# Fitting an antibody to the loops of an L-PSP family endoribonuclease

A charged group gives up water when it enters an interface, and it needs a polar partner in return. This site on an L-PSP family endoribonuclease posed that problem throughout: its loops and adjoining helical surface mixed acidic side chains with arginines and nonpolar patches. The binder was an antibody Fv.

Target sequence: MANHDLDFTPDLDPDSISSDVIGFNGILVSTQIPVRADGSLELGDITVQSECTLQALKVALERAGSSMDRVMHLTIYLTDMAERAAFNEVYKRFFAKPWPVRAAVGVASLAVEGMRVEVTAMAAKG

Starting design: VH: QVQLVQSGAEVKKPGASVKVSCKASGYTFTDSAINWMRQAPGQGLEWMGWIHVYLGETKYADKFQGRVTFTLDTSISTAYMELSRLRSDDTAVYYCARKLMRGSPAFDYWGQGTLVTVSS VL: DVVMTQSPLSLPVTLGQPASISCRSSQSVVLSEEFSSLHWYLQKPGQSPQLLIYKISKRASGVPDRFSGSGSGTDFTLKISRVEAEDVGVYYCMQRLFSTATFGQGTKLEIK

All structures and effects on binding described here came from computer prediction, not from experiment. H: and L: mark the antibody's heavy and light chains, unprefixed residues belong to the target, and numbering is sequential along each chain. Each candidate was made from, and compared with, the best design so far.

## Candidate 1

Binding after H:Thr30Glu, H:Arg102Tyr and L:Leu31Ile was predicted to be weaker. These mutations added an acid to CDR-H1, removed a positive charge from CDR-H3 and reshaped a nonpolar side chain in CDR-L1. Neither this candidate nor the start could be placed reliably on the target, so contacts offered no explanation.

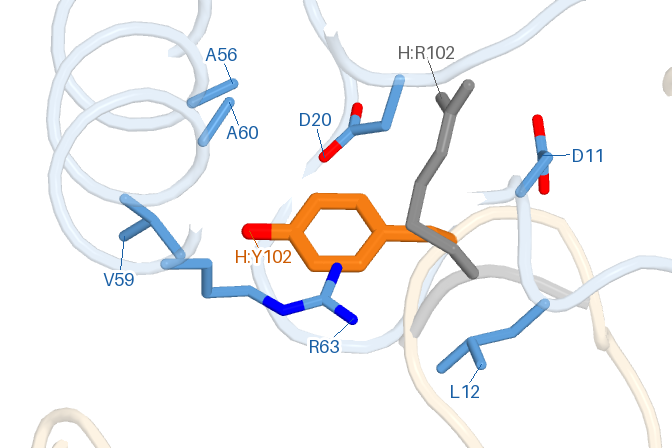
H:Arg102Tyr, with the old side chain gray, the new one orange and target residues, including Asp11, Asp20 and Arg63, blue. Only one of the repeated predictions is pictured each time, with dashes for its possible hydrogen bonds; only those that persist from model to model count as bonds in the text.

## Candidate 2

L:Phe35Ser was computed to be unfavorable for binding. It exchanged an aromatic ring in CDR-L1 for a small polar group. Lost nonpolar surface may have mattered, but the binding geometry remained uncertain. The starting design was retained.

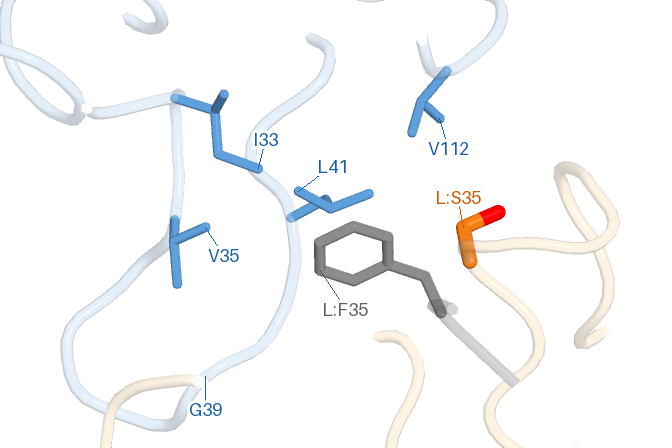
L:Phe35Ser with Ile33, Val35, Leu41 and Val112.

## Candidate 3

L:Phe98Gln left the antibody a stronger predicted binder. The complex now took a defined arrangement, in which the new CDR-L3 amide hydrogen-bonded to Arg36. Glutamine probably suited this charged neighbor better than a nonpolar ring did. The mutation was carried forward.

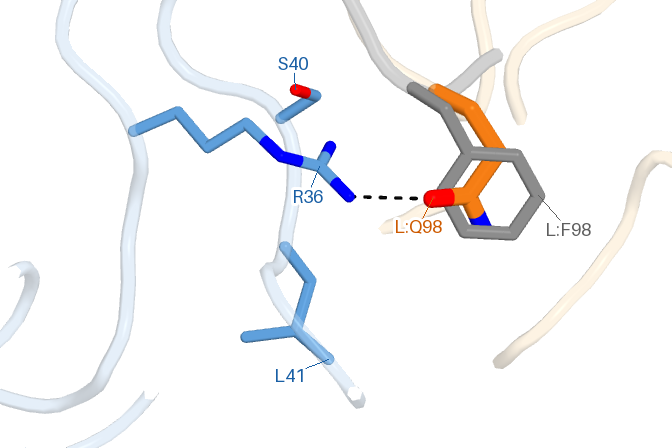
L:Phe98Gln with Arg36, Ser40 and Leu41.

## Candidate 4

With H:Arg102Gly present, the modelled hold on the target loosened. The CDR-H3 arginine had formed salt bridges with Asp11 and Asp20, whereas glycine only grazed Asp11 and Asp13. A new bridge from L:Lys55 to Asp13 apparently failed to compensate, and arginine stayed.

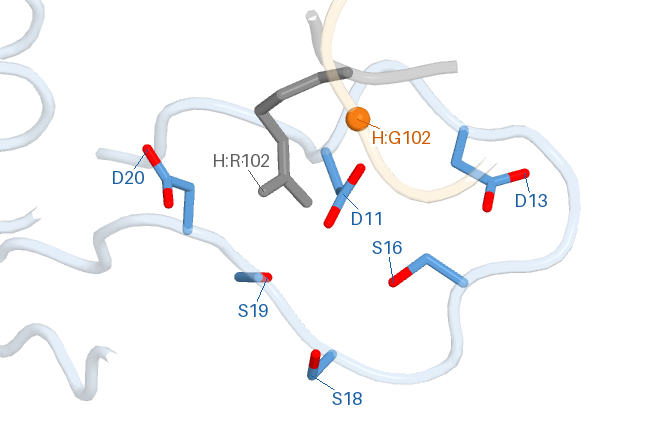
H:Arg102Gly with Asp11, Asp13 and Asp20.

## Candidate 5

In short, L:Leu31Asp was predicted to be far worse. The CDR-L1 leucine had rested against Leu41 and Leu43; with aspartate, no dependable complex emerged. Burying a carboxylate against these leucines would probably have been costly, and the mutation was dropped.

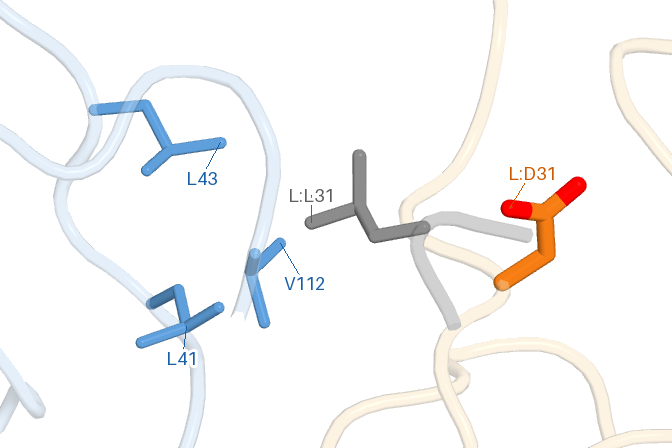
L:Leu31Asp with Leu41, Leu43 and Val112.

## Candidate 6

After H:Met101Tyr, L:Lys58Arg and L:Gln98Leu, predicted binding was much weaker. Previously, H:Met101 in CDR-H3 had lain against Ala37 and Asp38, L:Lys58 in CDR-L2 had formed a salt bridge with Asp15, and L:Gln98 had hydrogen-bonded to Arg36. Leucine's side chain could not supply that bond, but the candidate had no reliable orientation and no single mutation could be blamed. All were discarded.

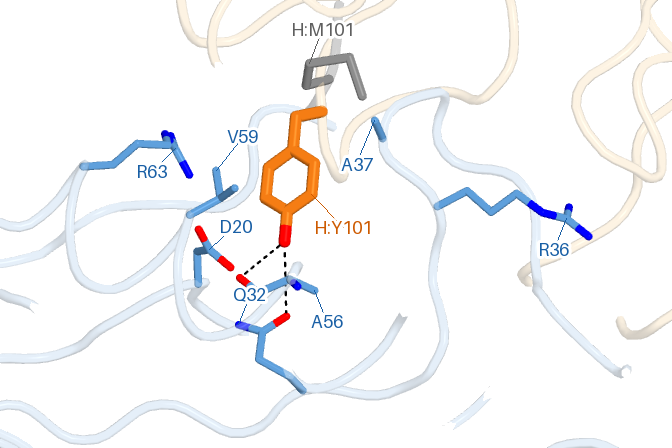
H:Met101Tyr with Arg36, Ala37, Val59 and Arg63.

## Candidate 7

H:His52Ser was predicted to favor binding. In CDR-H2, serine kept histidine's packing against Ala37, though in this model it lacked the hydrogen bond to that residue's backbone. H:Leu55 gained contact with Ala37 and Gln55, and H:Lys99 replaced L:Arg96 in bonding to the Asp38 backbone. The smaller residue may have let the loops settle together, and it was kept.

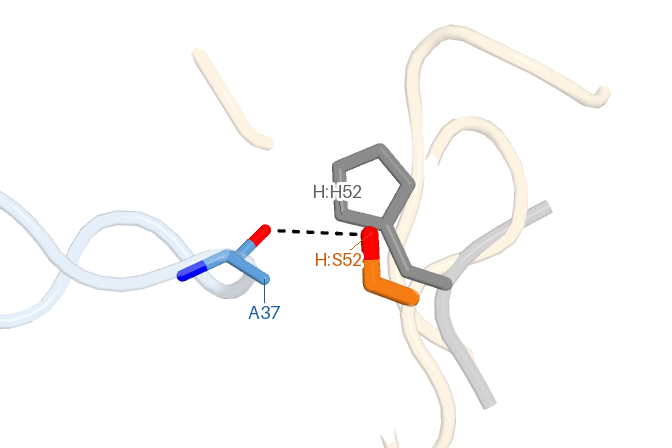
H:His52Ser with Ala37.

## Candidate 8

H:Glu57Tyr left an antibody expected to bind about equally well. The CDR-H2 glutamate had scarcely reached Ala37, while tyrosine packed against it. The added contact brought no clear benefit, so glutamate remained.

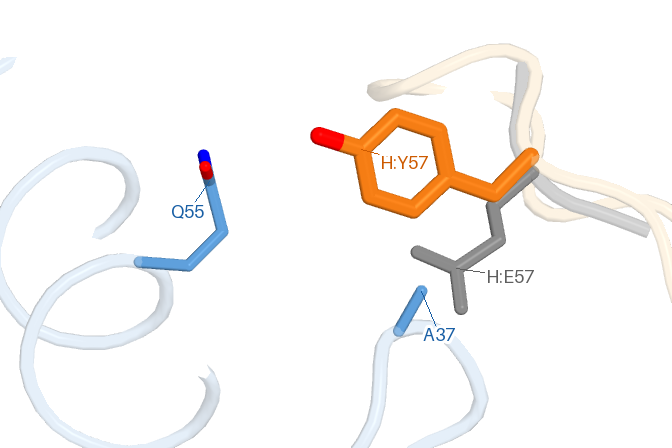
H:Glu57Tyr with Ala37 and Gln55.

## Candidate 9

With H:Leu100Val, H:Arg102Gln and L:Gln98Glu in place, the computed hold loosened. Valine preserved the CDR-H3 contact with Leu12, H:Gln102 still lay against Asp20 and hydrogen-bonded to it, and L:Glu98 turned the hydrogen bond with Arg36 into a salt bridge. These contacts did not explain the decline, although a more negative antibody may have suited the acidic site poorly. None of the mutations was kept.

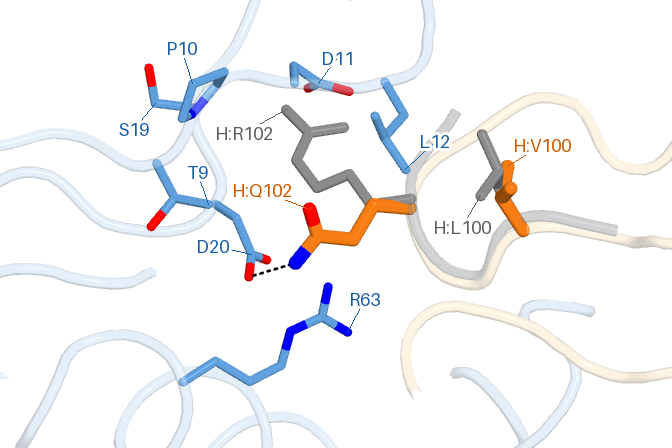
H:Arg102Gln and H:Leu100Val with Asp11, Leu12 and Asp20.

## Candidate 10

Taken together, H:Asp31Pro, H:Tyr54Gly and L:Lys58Gly were predicted to be far worse. H:Asp31 in CDR-H1 had formed a salt bridge with Arg63. H:Tyr54 in CDR-H2 had covered Val59 and Arg63 while hydrogen-bonding to Glu62, and L:Lys58 had touched Asp15. With those side chains replaced, the antibody could no longer be positioned with confidence, and the candidate was rejected.

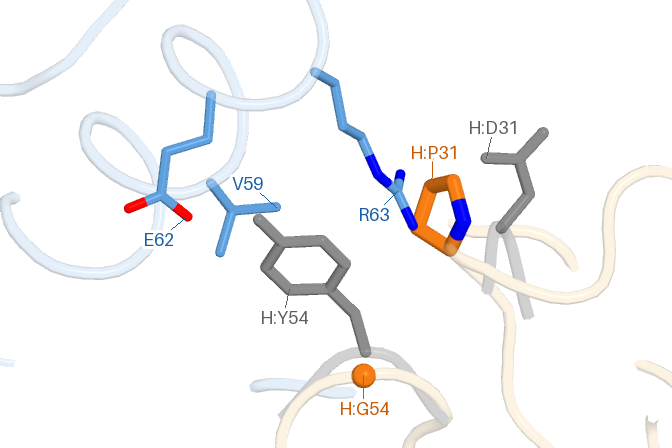
H:Asp31Pro and H:Tyr54Gly, laid onto the earlier design's pose, with Val59, Glu62 and Arg63.

## Candidate 11

Binding after L:Arg96Gln was predicted to be stronger. The CDR-L3 arginine had formed a salt bridge with Asp38, whereas glutamine merely brushed Asp38 and Ser40. However, H:Lys99 in CDR-H3 took over the bridge, suggesting that the arginine and lysine had competed for the same carboxylate. This became the best design so far.

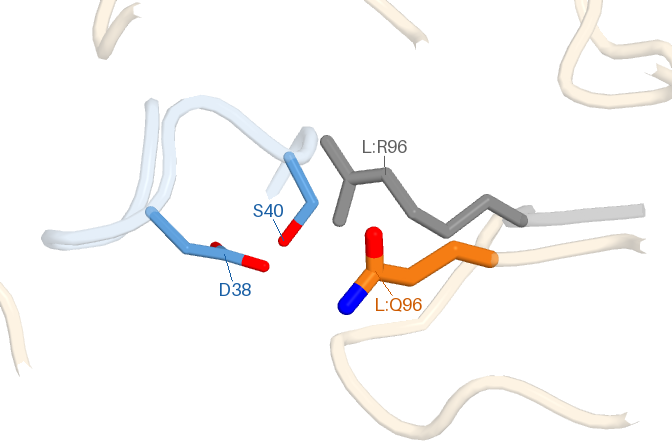
L:Arg96Gln with Asp38 and Ser40.

## Candidate 12

H:Ser52Ala, H:Leu55Asn and L:Ser99Gly were jointly favorable for predicted binding. Alanine stayed against Ala37, without the bond to its backbone that serine had by then acquired. Asparagine gave up most of leucine's packing on Ala37, Gln55 and Val59. Glycine in CDR-L3, like serine before it, only skimmed Arg36, Asp38 and Ser40.

Nearby, H:Trp50 shifted its packing from Ala37 to Arg36, while H:Lys59 came close to that like-charged arginine. All three mutations were carried forward, although this comparison could not divide the credit.

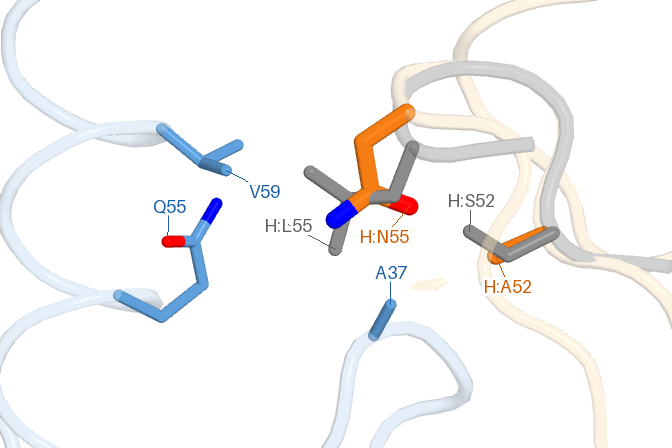
H:Leu55Asn and H:Ser52Ala with Ala37, Gln55 and Val59.

## Candidate 13

The reversion L:Gly99Ser left a much weaker predicted binder. Serine now pressed against Arg36, which glycine had hardly touched. Arg36 gained a hydrogen bond with L:Gln98 but lost its packing with H:Trp50, and H:Tyr54 lost its packing on Arg63. In this background, glycine probably supplied room or backbone flexibility that the interface needed. It was retained.

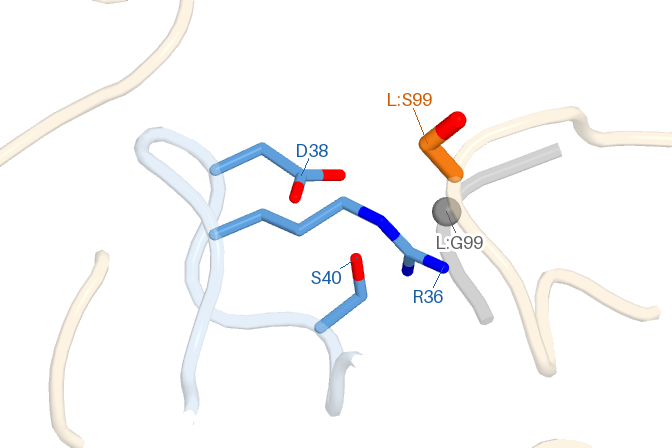
L:Gly99Ser with Arg36, Asp38 and Ser40.

## Candidate 14

Once H:Ala52Asn, H:Glu57Tyr and L:Ser32Asp were present, the modelled hold loosened sharply. Both heavy-chain positions had lain against Ala37, and L:Ser32 in CDR-L1 had lightly touched Val112. No trustworthy arrangement remained. Since H:Glu57Tyr alone had been neutral earlier, crowding by H:Asn52 or the charge of L:Asp32 seemed likelier causes. The set was discarded.

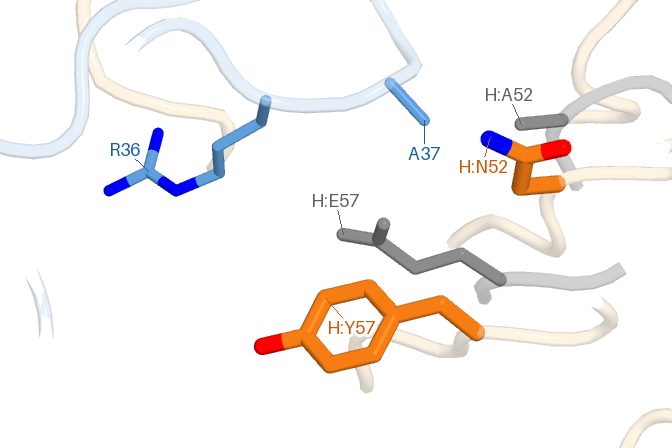
H:Glu57Tyr and H:Ala52Asn with Arg36 and Ala37.

## Candidate 15

For H:Ala33Ile, H:Ala52Leu and H:Gly103Asn, the prediction was, in a word, worse. Isoleucine in CDR-H1 still met Asp38, leucine still met Ala37, and the CDR-H3 asparagine, like glycine, made only glancing contact. H:Trp50, however, lost its packing on Arg36 and its hydrogen bond to Asp38. The combined bulk may have disturbed the fit around this target loop, and the smaller residues stayed.

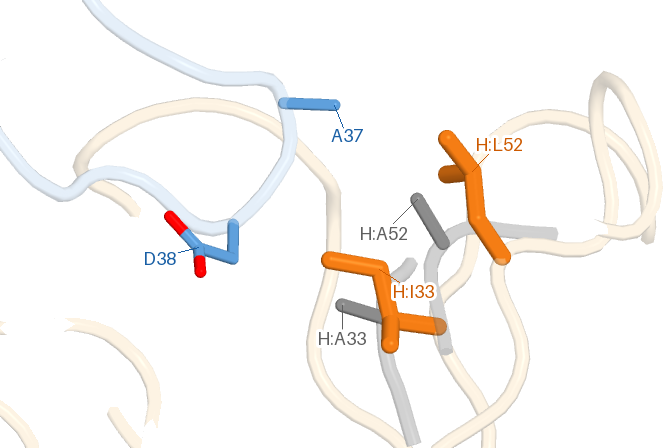
H:Ala33Ile and H:Ala52Leu with Ala37 and Asp38.

## Candidate 16

H:Ala52Ser, H:Tyr54Arg and H:Lys99Ser were computed to be highly unfavorable together. Contact with Ala37 survived. H:Arg54 still reached Val59, but lost tyrosine's hydrogen bond to Glu62 and placed a positive charge beside Arg63. H:Ser99 forfeited lysine's salt bridge with Asp38 and its hydrogen bond to that backbone. Repulsion and lost charge pairing were both plausible causes, and nothing was kept.

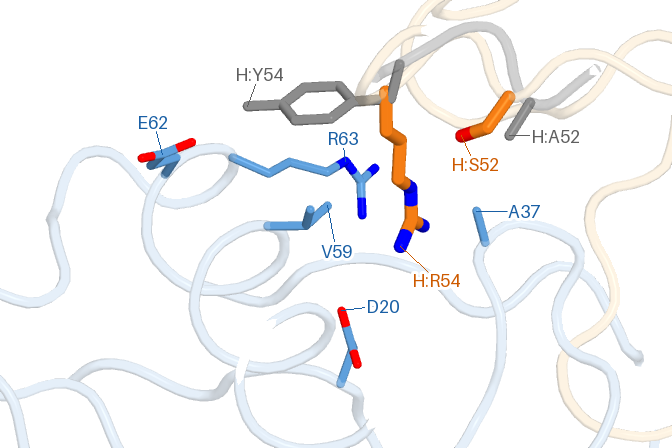
H:Tyr54Arg and H:Ala52Ser with Ala37, Val59, Glu62 and Arg63.

## Candidate 17

H:Asn55Leu left the antibody about as good a predicted binder. Asparagine had only grazed Ala37 and Gln55, whereas leucine lay against Gln55 and Val59. Meanwhile, H:Arg102 lost a backbone hydrogen bond with Asp13, and L:Gln98 lost its packing on Leu43. These changes may have cancelled out, and asparagine remained.

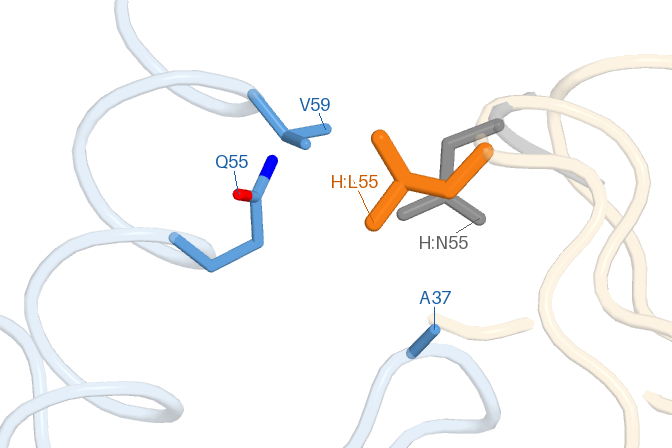
H:Asn55Leu with Ala37, Gln55 and Val59.

## The resulting design and its interface

Candidate 12 was the best overall, with a confidently modelled interface and far better predicted binding than the start. It carried H:His52Ala, H:Leu55Asn, L:Arg96Gln, L:Phe98Gln and L:Ser99Gly.

Final design: VH: QVQLVQSGAEVKKPGASVKVSCKASGYTFTDSAINWMRQAPGQGLEWMGWIAVYNGETKYADKFQGRVTFTLDTSISTAYMELSRLRSDDTAVYYCARKLMRGSPAFDYWGQGTLVTVSS VL: DVVMTQSPLSLPVTLGQPASISCRSSQSVVLSEEFSSLHWYLQKPGQSPQLLIYKISKRASGVPDRFSGSGSGTDFTLKISRVEAEDVGVYYCMQQLQGTATFGQGTKLEIK

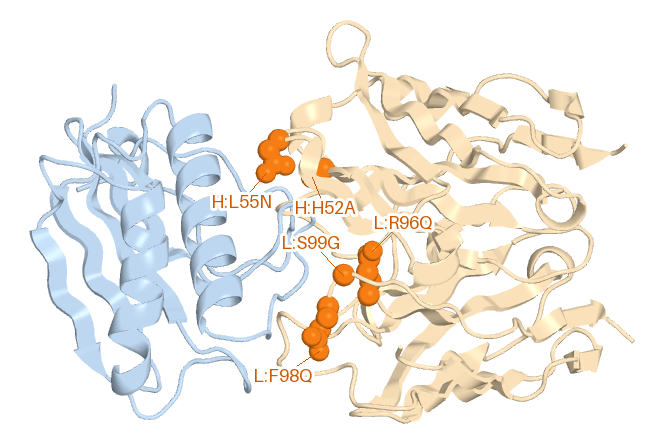
The final complex, with the target pale blue, the antibody pale orange and side chains that differ from the start as orange spheres.

The predictions favored charges with specific partners: H:Lys99 with Asp38, H:Arg102 with Asp20, L:Lys58 with Asp15 and H:Asp31 with Arg63. Aromatic residues combined packing with hydrogen bonding, H:Trp50 at Arg36 and Asp38, and H:Tyr54 at Val59, Glu62 and Arg63. Nonpolar L:Leu31, L:Phe35 and L:Leu97 covered the patch formed by Ile33, Val35, Leu41 and Val112, while H:Leu100 met Leu12.

Around the loop from Arg36 to Ser40, the models preferred small or neutral residues: alanine or serine at H:52, glutamine at L:96 and L:98, and especially glycine at L:99. Extra packing at H:55 or H:57 brought no clear predicted gain. The predictions argued against an acid on the nonpolar patch and against stripping the side chain from H:Arg102 or L:Phe35. Less directly, through combined mutations, they also disfavored bulk beside Ala37 and Asp38 and a positive charge next to Arg63.